# Redesigning a minibinder for DNA polymerase III subunit chi

Target, DNA polymerase III subunit chi from Gammaproteobacteria: MTQIDFYTLADEQEAARLDFACRLIETIWRKGHQLYVFVDDDVAVAHLDELLWAFRADSFVPHARLDSQVQAPIHVGCDEAGGTHHDVLVNLAAQIPACFSRFERVTEIITADEQVLQNKREAWRFYRQRGYPLKHHDMRR

Starting design, a 64-residue minibinder: MRRFRKRQDDEIPQRFAARLLELYYRTGDSELAAKFKNIFKDGDKNGYSPEEALRLLEEALAEV

Predicted structure:
Amino acid sequence: MTQIDFYTLADEQEAARLDFACRLIETIWRKGHQLYVFVDDDVAVAHLDELLWAFRADSFVPHARLDSQVQAPIHVGCDEAGGTHHDVLVNLAAQIPACFSRFERVTEIITADEQVLQNKREAWRFYRQRGYPLKHHDMRR
Amino acid sequence: MRRFRKRQDDEIPQRFAARLLELYYRTGDSELAAKFKNIFKDGDKNGYSPEEALRLLEEALAEV
């Protein structure tokens, strides 16, 4: 059954949320997992694609846009149907994608931004009401 | 779709990234891929143009 992991950051800035996401994506990939990173729209896809390229100068994080049809262990997209990966979904979008239950793990990331907080409280309730195992990682320490 | 004869998707940065991913898949070597990424990103400091960095990457791909 899909395991849901929530990470809570002290920062309210979306840039800090995306930097944390890039580092988490690299960590998950280095453990041998394949990932789908779901974002709101094509503008967010282009932005995250650039961030994964640039966030760590001394590293290569192998990724591609889902819609490019290029094979990679990490795909970035805004398609709710998802691709072929089933290990980890990293959800950076406001909505929970329809494909979420096909993954072994789903990651949600919360900041101090009020809109993100409200959105992710609703996501937590959604998963809890459906009986998904939930784990909270408090990174504010 | 004939108006797509311009090769905007062949821009050197995008082509370099795609070929770098292929090098990673053929070798399984993320450290080698990171070295080529650094040649491309820091090429001006190291005397490499973007075109030279791409040529070096294509030469490496031809050997694997």

The site on the target includes two helix tryptophans, Trp29 and Trp53, and loops carrying Ser59, Phe60, Pro62 and Ala72. The binder faces it with its first two helices. The structures and binding outcomes described here are predictions, with no experimental measurements behind them. Each step is compared with the reference, the best design so far, which is initially the starting design.

## Step 1

What does Arg26→Lys do in the binder's first helix?

Result: Predicted binding is about the same, and the reference stays. Neither side chain keeps a contact with the target, and the change preserves the positive charge.

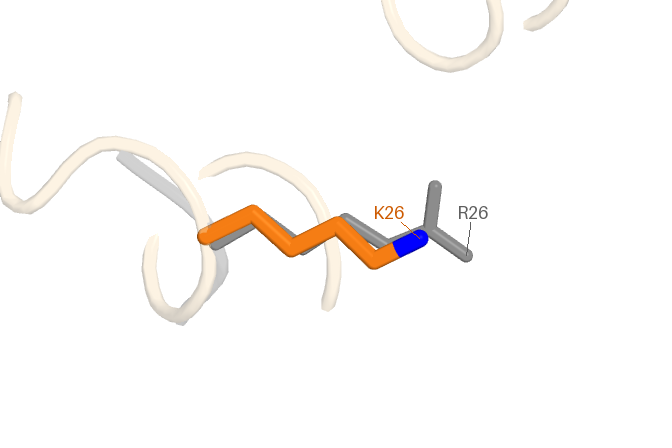
Arg26→Lys, with no target residue near enough to draw; close-ups show the old side chain in gray, the new in orange and target residues in blue. These views use one predicted model apiece and draw its polar contacts as dashes; the text goes by what most predictions agree on, which may be fewer bonds.

## Step 2

What happens with Lys41→Asp in the second helix, together with Val64→Ala at the binder's end?

Result: Predicted binding is much stronger, and this design becomes the reference. Lys41 only grazes the target's Trp53, Ala54 and Ala57, whereas Asp41 rests against Trp53 and hydrogen-bonds to it. A carboxylate can accept a hydrogen bond from tryptophan's ring NH, which a charged lysine cannot. Position 64 makes no lasting contact either way, so the new bond is a plausible explanation, but neither change is tested alone.

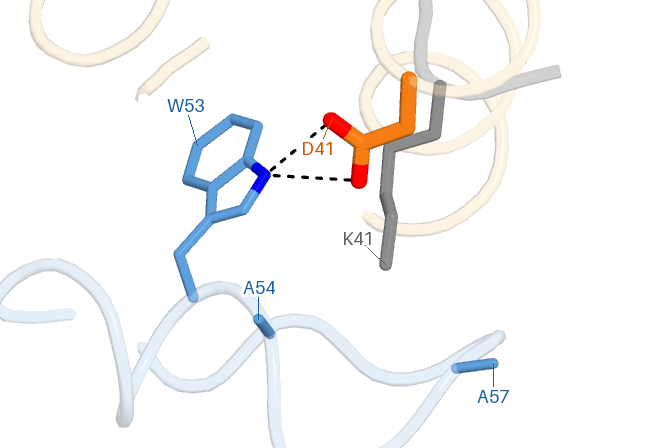
Lys41→Asp beside the target's Trp53, Ala54 and Ala57.

## Step 3

How does Leu21→Met fare in the first helix?

Result: Predicted binding is weaker, so leucine stays. Both residues touch the target's Phe60, Pro62 and Ala72, and the contacts alone do not explain the loss. Branched leucine may fit this nonpolar patch better than the more flexible methionine.

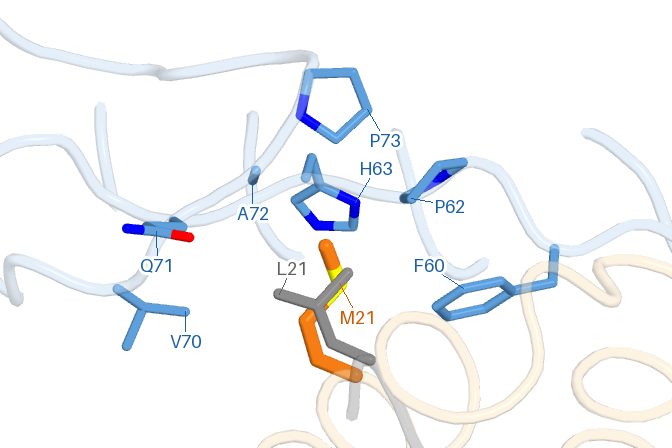
Leu21→Met among target residues including Phe60, Pro62 and Ala72.

## Step 4

What follows from Leu20→Phe in the first helix?

Result: Predicted binding is far weaker, and the change is dropped. Leu20 lies against the target's Trp53 and Phe60, while the variant cannot be placed reliably on the target. A larger, rigid ring probably does not fit beside these aromatic side chains.

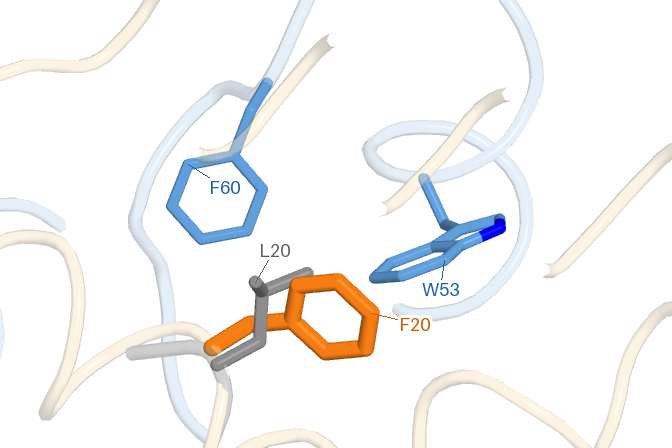
Leu20→Phe with the target's Trp53 and Phe60.

## Step 5

Does Arg2→Leu, in the binder's opening loop, make a difference?

Result: Predicted binding is essentially unchanged, and Arg2 stays. Neither the charged nor the nonpolar residue has a steady partner on the target.

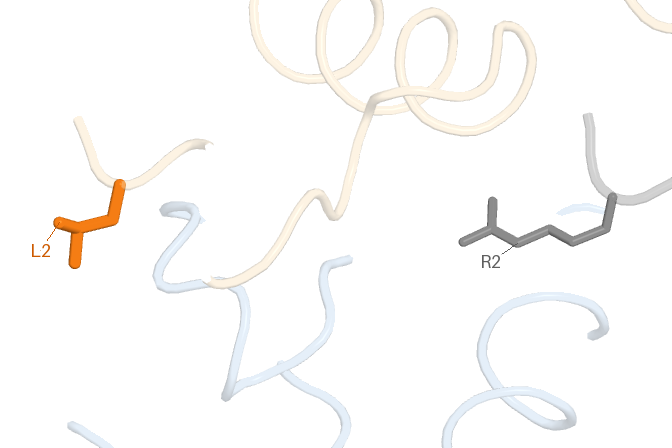
Arg2→Leu, with the old binder laid onto the new pose and no target residue close enough to draw.

## Step 6

What is the effect of Leu20→Tyr in the first helix?

Result: The design is predicted to bind much more weakly and is set aside. Leucine's packing against the target's Trp53 and Phe60 gives way to an uncertain binding arrangement. Since phenylalanine fares similarly, ring bulk is a likelier cause than tyrosine's hydroxyl.

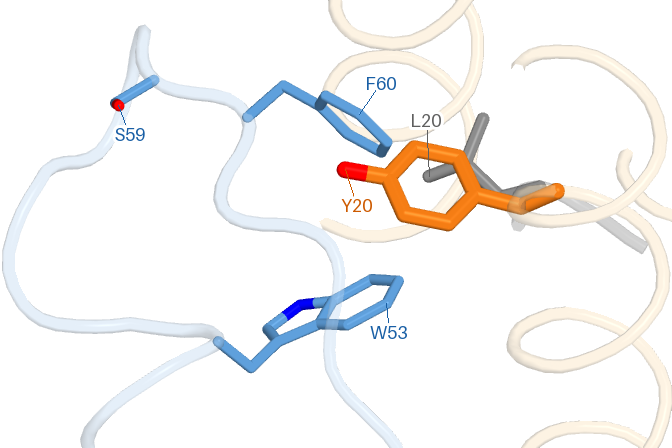
Leu20→Tyr near the target's Trp53, Ser59 and Phe60.

## Step 7

How does the design respond to Ala33→Leu in the second helix?

Result: Predicted binding is stronger, and Leu33 joins the reference. Both residues touch the target's Phe60, but the longer leucine can probably cover more of its ring. Nearby contacts shift too: binder Lys37 now reaches Phe60, binder Tyr24 leaves it, and binder Ala34 loses its packing against target Ser59.

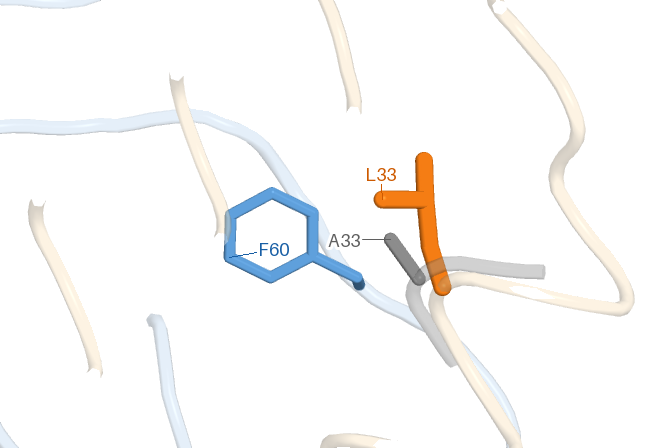
Ala33→Leu next to the target's Phe60.

## Step 8

What comes of pairing Tyr25→Val in the first helix with Leu33→Phe in the second?

Result: Much weaker binding is predicted, and neither change is kept. In the reference, Tyr25 lies along the target's Gln71 and Ala72, and Leu33 meets Phe60. The variant has no dependable placement. Valine may be too short to reach the loop, or phenylalanine may crowd Phe60; the two effects cannot be separated.

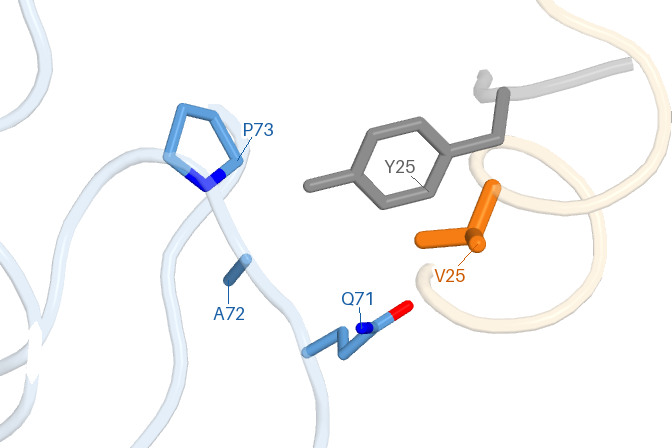
Tyr25→Val with the target's Gln71, Ala72 and Pro73.

## Step 9

What does Ser49→Thr do in a binder loop?

Result: Predicted binding holds about level, and Ser49 stays. Threonine keeps the hydroxyl and adds a methyl group, but neither residue engages the target consistently.

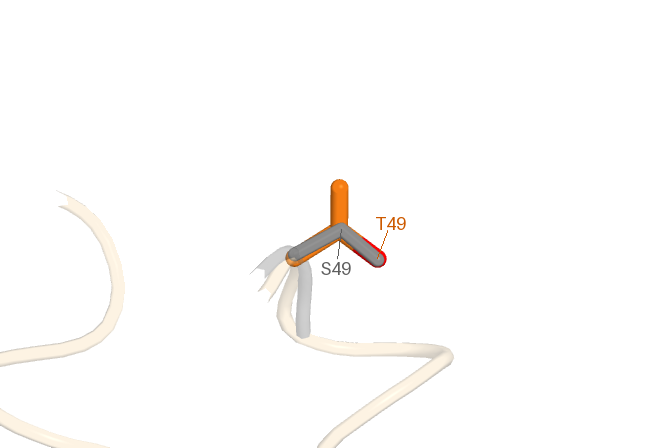
Ser49→Thr, with no target residue within drawing distance.

## Step 10

How does Lys6→Asn fare in the opening loop?

Result: Predicted binding is about the same, so the reference stands. Lys6 forms a salt bridge with the target's Asp49 and touches Trp53, and asparagine keeps neither contact. This suggests that these contacts contribute little, perhaps because the loop is mobile.

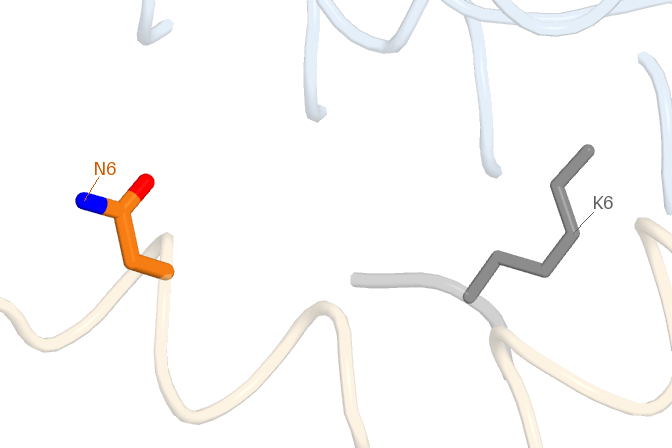
Lys6→Asn, with the old binder overlaid on the new pose and no target residue near enough to show.

## Step 11

What happens when Leu20→Ile in the first helix accompanies Leu33→Tyr in the second?

Result: Predicted binding weakens sharply, and both leucines stay. Leu20 touches the target's Trp53 and Phe60, and Leu33 also meets Phe60, but the variant settles into no reliable position. Isoleucine branches closer to the backbone, while tyrosine brings a large ring with a polar tip. Either could disturb the fit around Phe60.

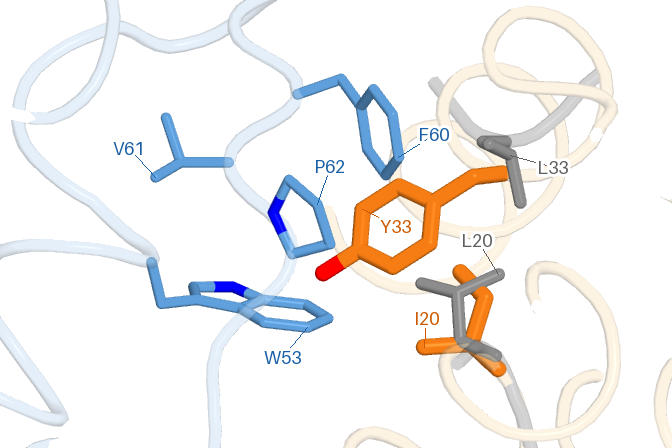
Leu33→Tyr and Leu20→Ile around the target's Trp53, Phe60, Val61 and Pro62.

## Step 12

What is the effect of Ser30→Met in the second helix?

Result: Predicted binding barely moves, and the change is not kept. Ser30 has no steady contact in this reference, whereas methionine reaches the target's Trp29 and Phe60. Binder Tyr24 regains Phe60 as binder Lys37 loses it. The cost of ordering a flexible side chain may offset the added packing.

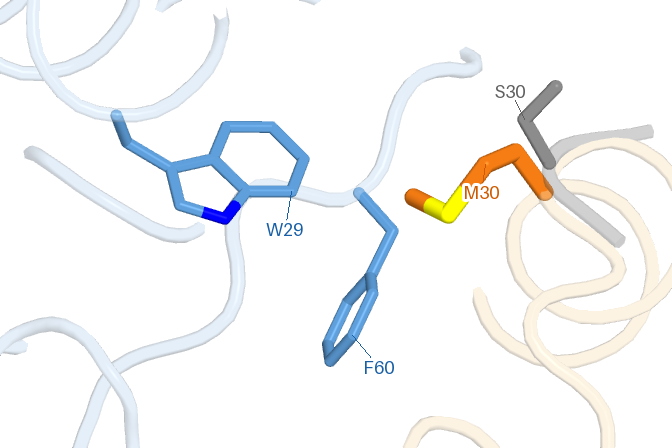
Ser30→Met beside the target's Trp29 and Phe60.

## Step 13

What does the charge reversal Lys6→Glu do in the opening loop?

Result: The design is predicted to bind about as strongly as the reference, which stays. Glutamate gives up the salt bridge to the target's Asp49 and the contact with Trp53. As with asparagine, the inference is that the interface depends little on Lys6.

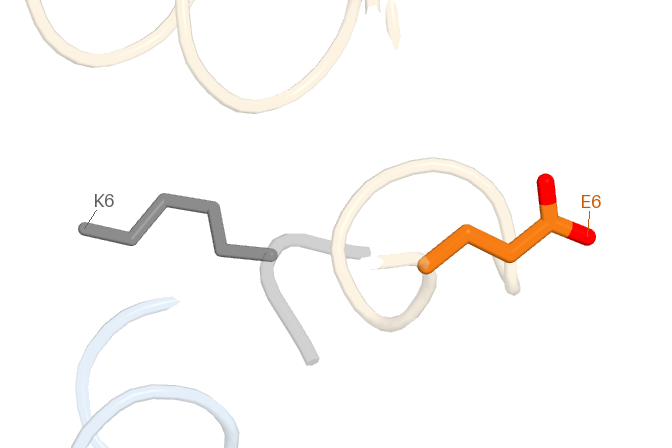
Lys6→Glu, with the old binder superimposed on the new pose and no target residue close enough to appear.

## Step 14

How do Leu21→Val in the first helix and Asp41→Val in the second fare together?

Result: Predicted binding is far weaker, and both changes are discarded. Val21 still touches the target's Phe60, Pro62 and Ala72. Val41 still meets target Trp53, but its side chain cannot hydrogen-bond. Added contacts, from binder Ala17 to Trp53 and binder Ala18 to target Val70, do not compensate. The lost bond, looser packing at position 21 or valine's poor helix-forming tendency could each contribute.

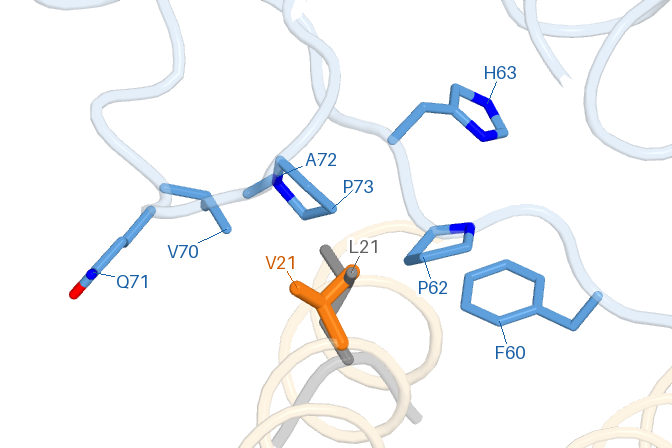
Leu21→Val among target residues including Phe60, Pro62, Val70 and Ala72.

## Step 15

What follows from Ala34→Val in the second helix?

Result: Stronger binding is predicted, and Val34 enters the reference. Alanine only brushes the target's Asp58 and Ser59, while valine sits against both. Its extra methyl groups probably fill a small gap, as even a polar loop offers surface to pack against. Binder Tyr24 also regains target Phe60, and binder Lys37 loses it.

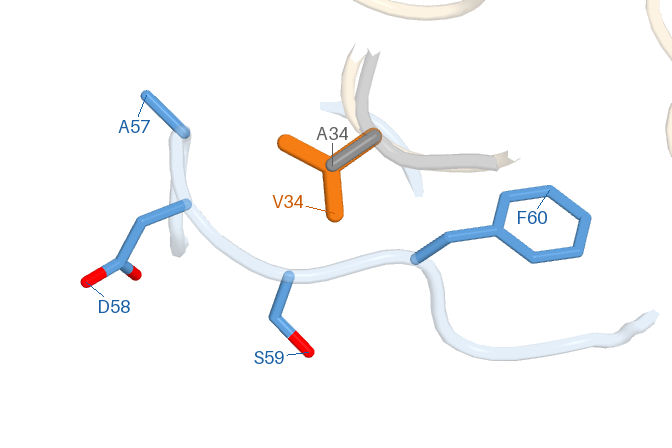
Ala34→Val beside the target's Ala57, Asp58, Ser59 and Phe60.

## Step 16

How does the design respond to Tyr24→Val in the first helix?

Result: Predicted binding is much weaker, so Tyr24 stays. Tyrosine hydrogen-bonds to the target's Trp29 and nestles against Trp29, Phe60, Pro62 and Pro73. With valine, no convincing bound arrangement emerges, probably because it has neither the ring to span this patch nor the hydroxyl.

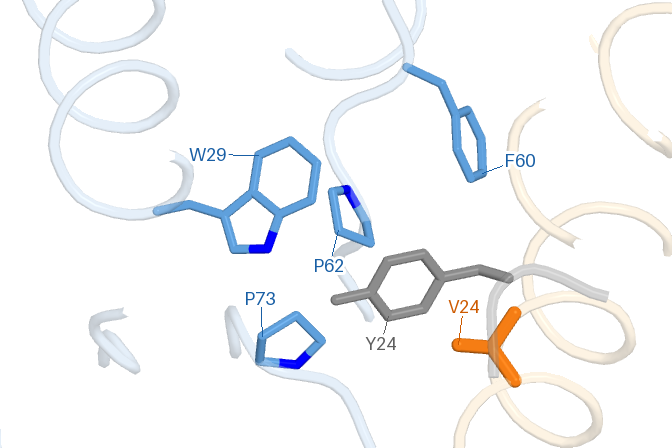
Tyr24→Val with the target's Trp29, Phe60, Pro62 and Pro73.

## Step 17

Does Arg19→Lys in the first helix make a difference?

Result: Predicted binding is little changed, and Arg19 stays. The charge is conserved, and neither residue holds a contact with the target.

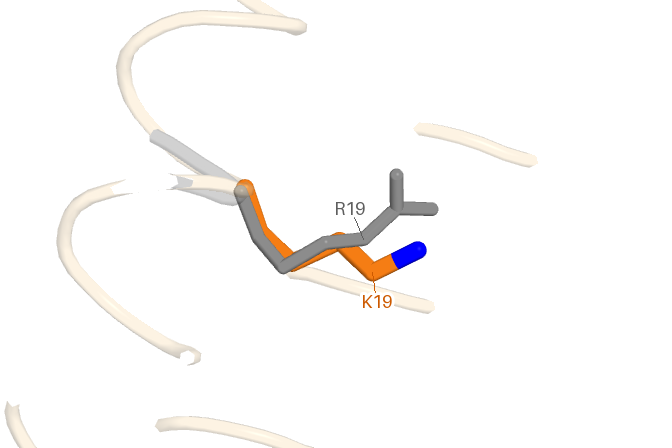
Arg19→Lys, with no target residue close enough to draw.

## Step 18

What does Arg26→Lys do in the first helix of the current reference?

Result: As in step 1, predicted binding is about the same, and arginine is retained. Despite the changes adopted since then, position 26 still makes no steady target contact.

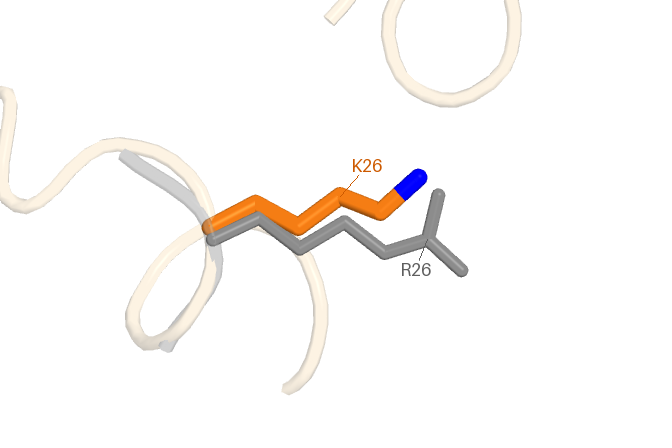
Arg26→Lys, with no target residue near enough to show.

## Step 19

How does Gln14→Lys fare in the first helix?

Result: Predicted binding is comparable, and the reference stands. Neither residue makes a lasting target contact, so the added charge appears to matter little.

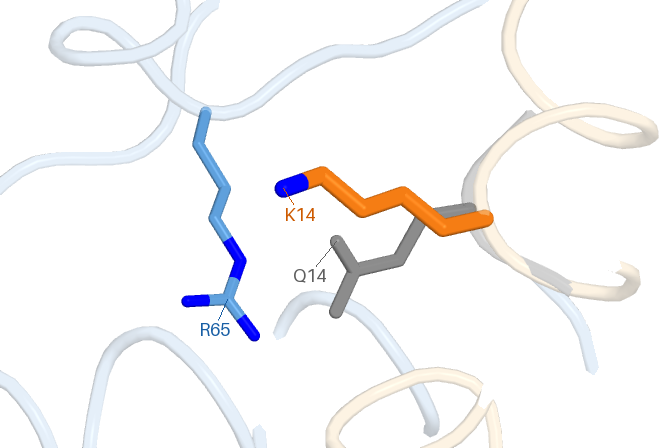
Gln14→Lys with the target's Arg65.

## Which design is best overall?

The best is the reference from step 15, carrying Ala33→Leu, Ala34→Val, Lys41→Asp and Val64→Ala. Its predicted binding is much stronger than the starting design's, and its interface is modelled with confidence.

Final design: MRRFRKRQDDEIPQRFAARLLELYYRTGDSELLVKFKNIFDDGDKNGYSPEEALRLLEEALAEA

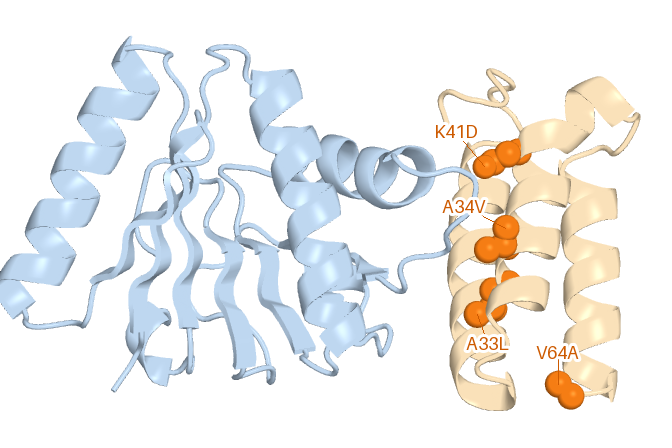
The final complex, with the target pale blue, the binder pale orange and side chains that differ from the start as orange spheres.

## What does this target want from a binder?

On the binder's first helix, the predictions favor leucine at position 20 against the target's Trp53 and Phe60, leucine at 21 against Pro62 and Ala72, and tyrosine at 24, which combines broad packing with a hydrogen bond to Trp29.

On the second helix, they favor nonpolar side chains larger than alanine: leucine at 33 against the target's Phe60 and valine at 34 against Asp58 and Ser59. Aspartate at 41, hydrogen-bonded to target Trp53, also looks favorable, though the evidence comes only from paired changes.

Other binder residues look worth preserving but are never changed on their own. Phe16 touches target Trp53, Tyr25 hydrogen-bonds to the backbone of target Ala72, and Lys37 does so to the backbones of target Trp53, Arg56 and Ser59.

The predictions disfavor phenylalanine or tyrosine at binder position 20, methionine at 21 and valine at 24. Aromatic residues at 33, isoleucine at 20 and valine at 21, 25 or 41 are suspect, but appear only in pairs. The changes tried singly in binder loops or away from the interface make little difference, so the favored design is one that fits closely around the target's aromatic side chains and neighboring loops.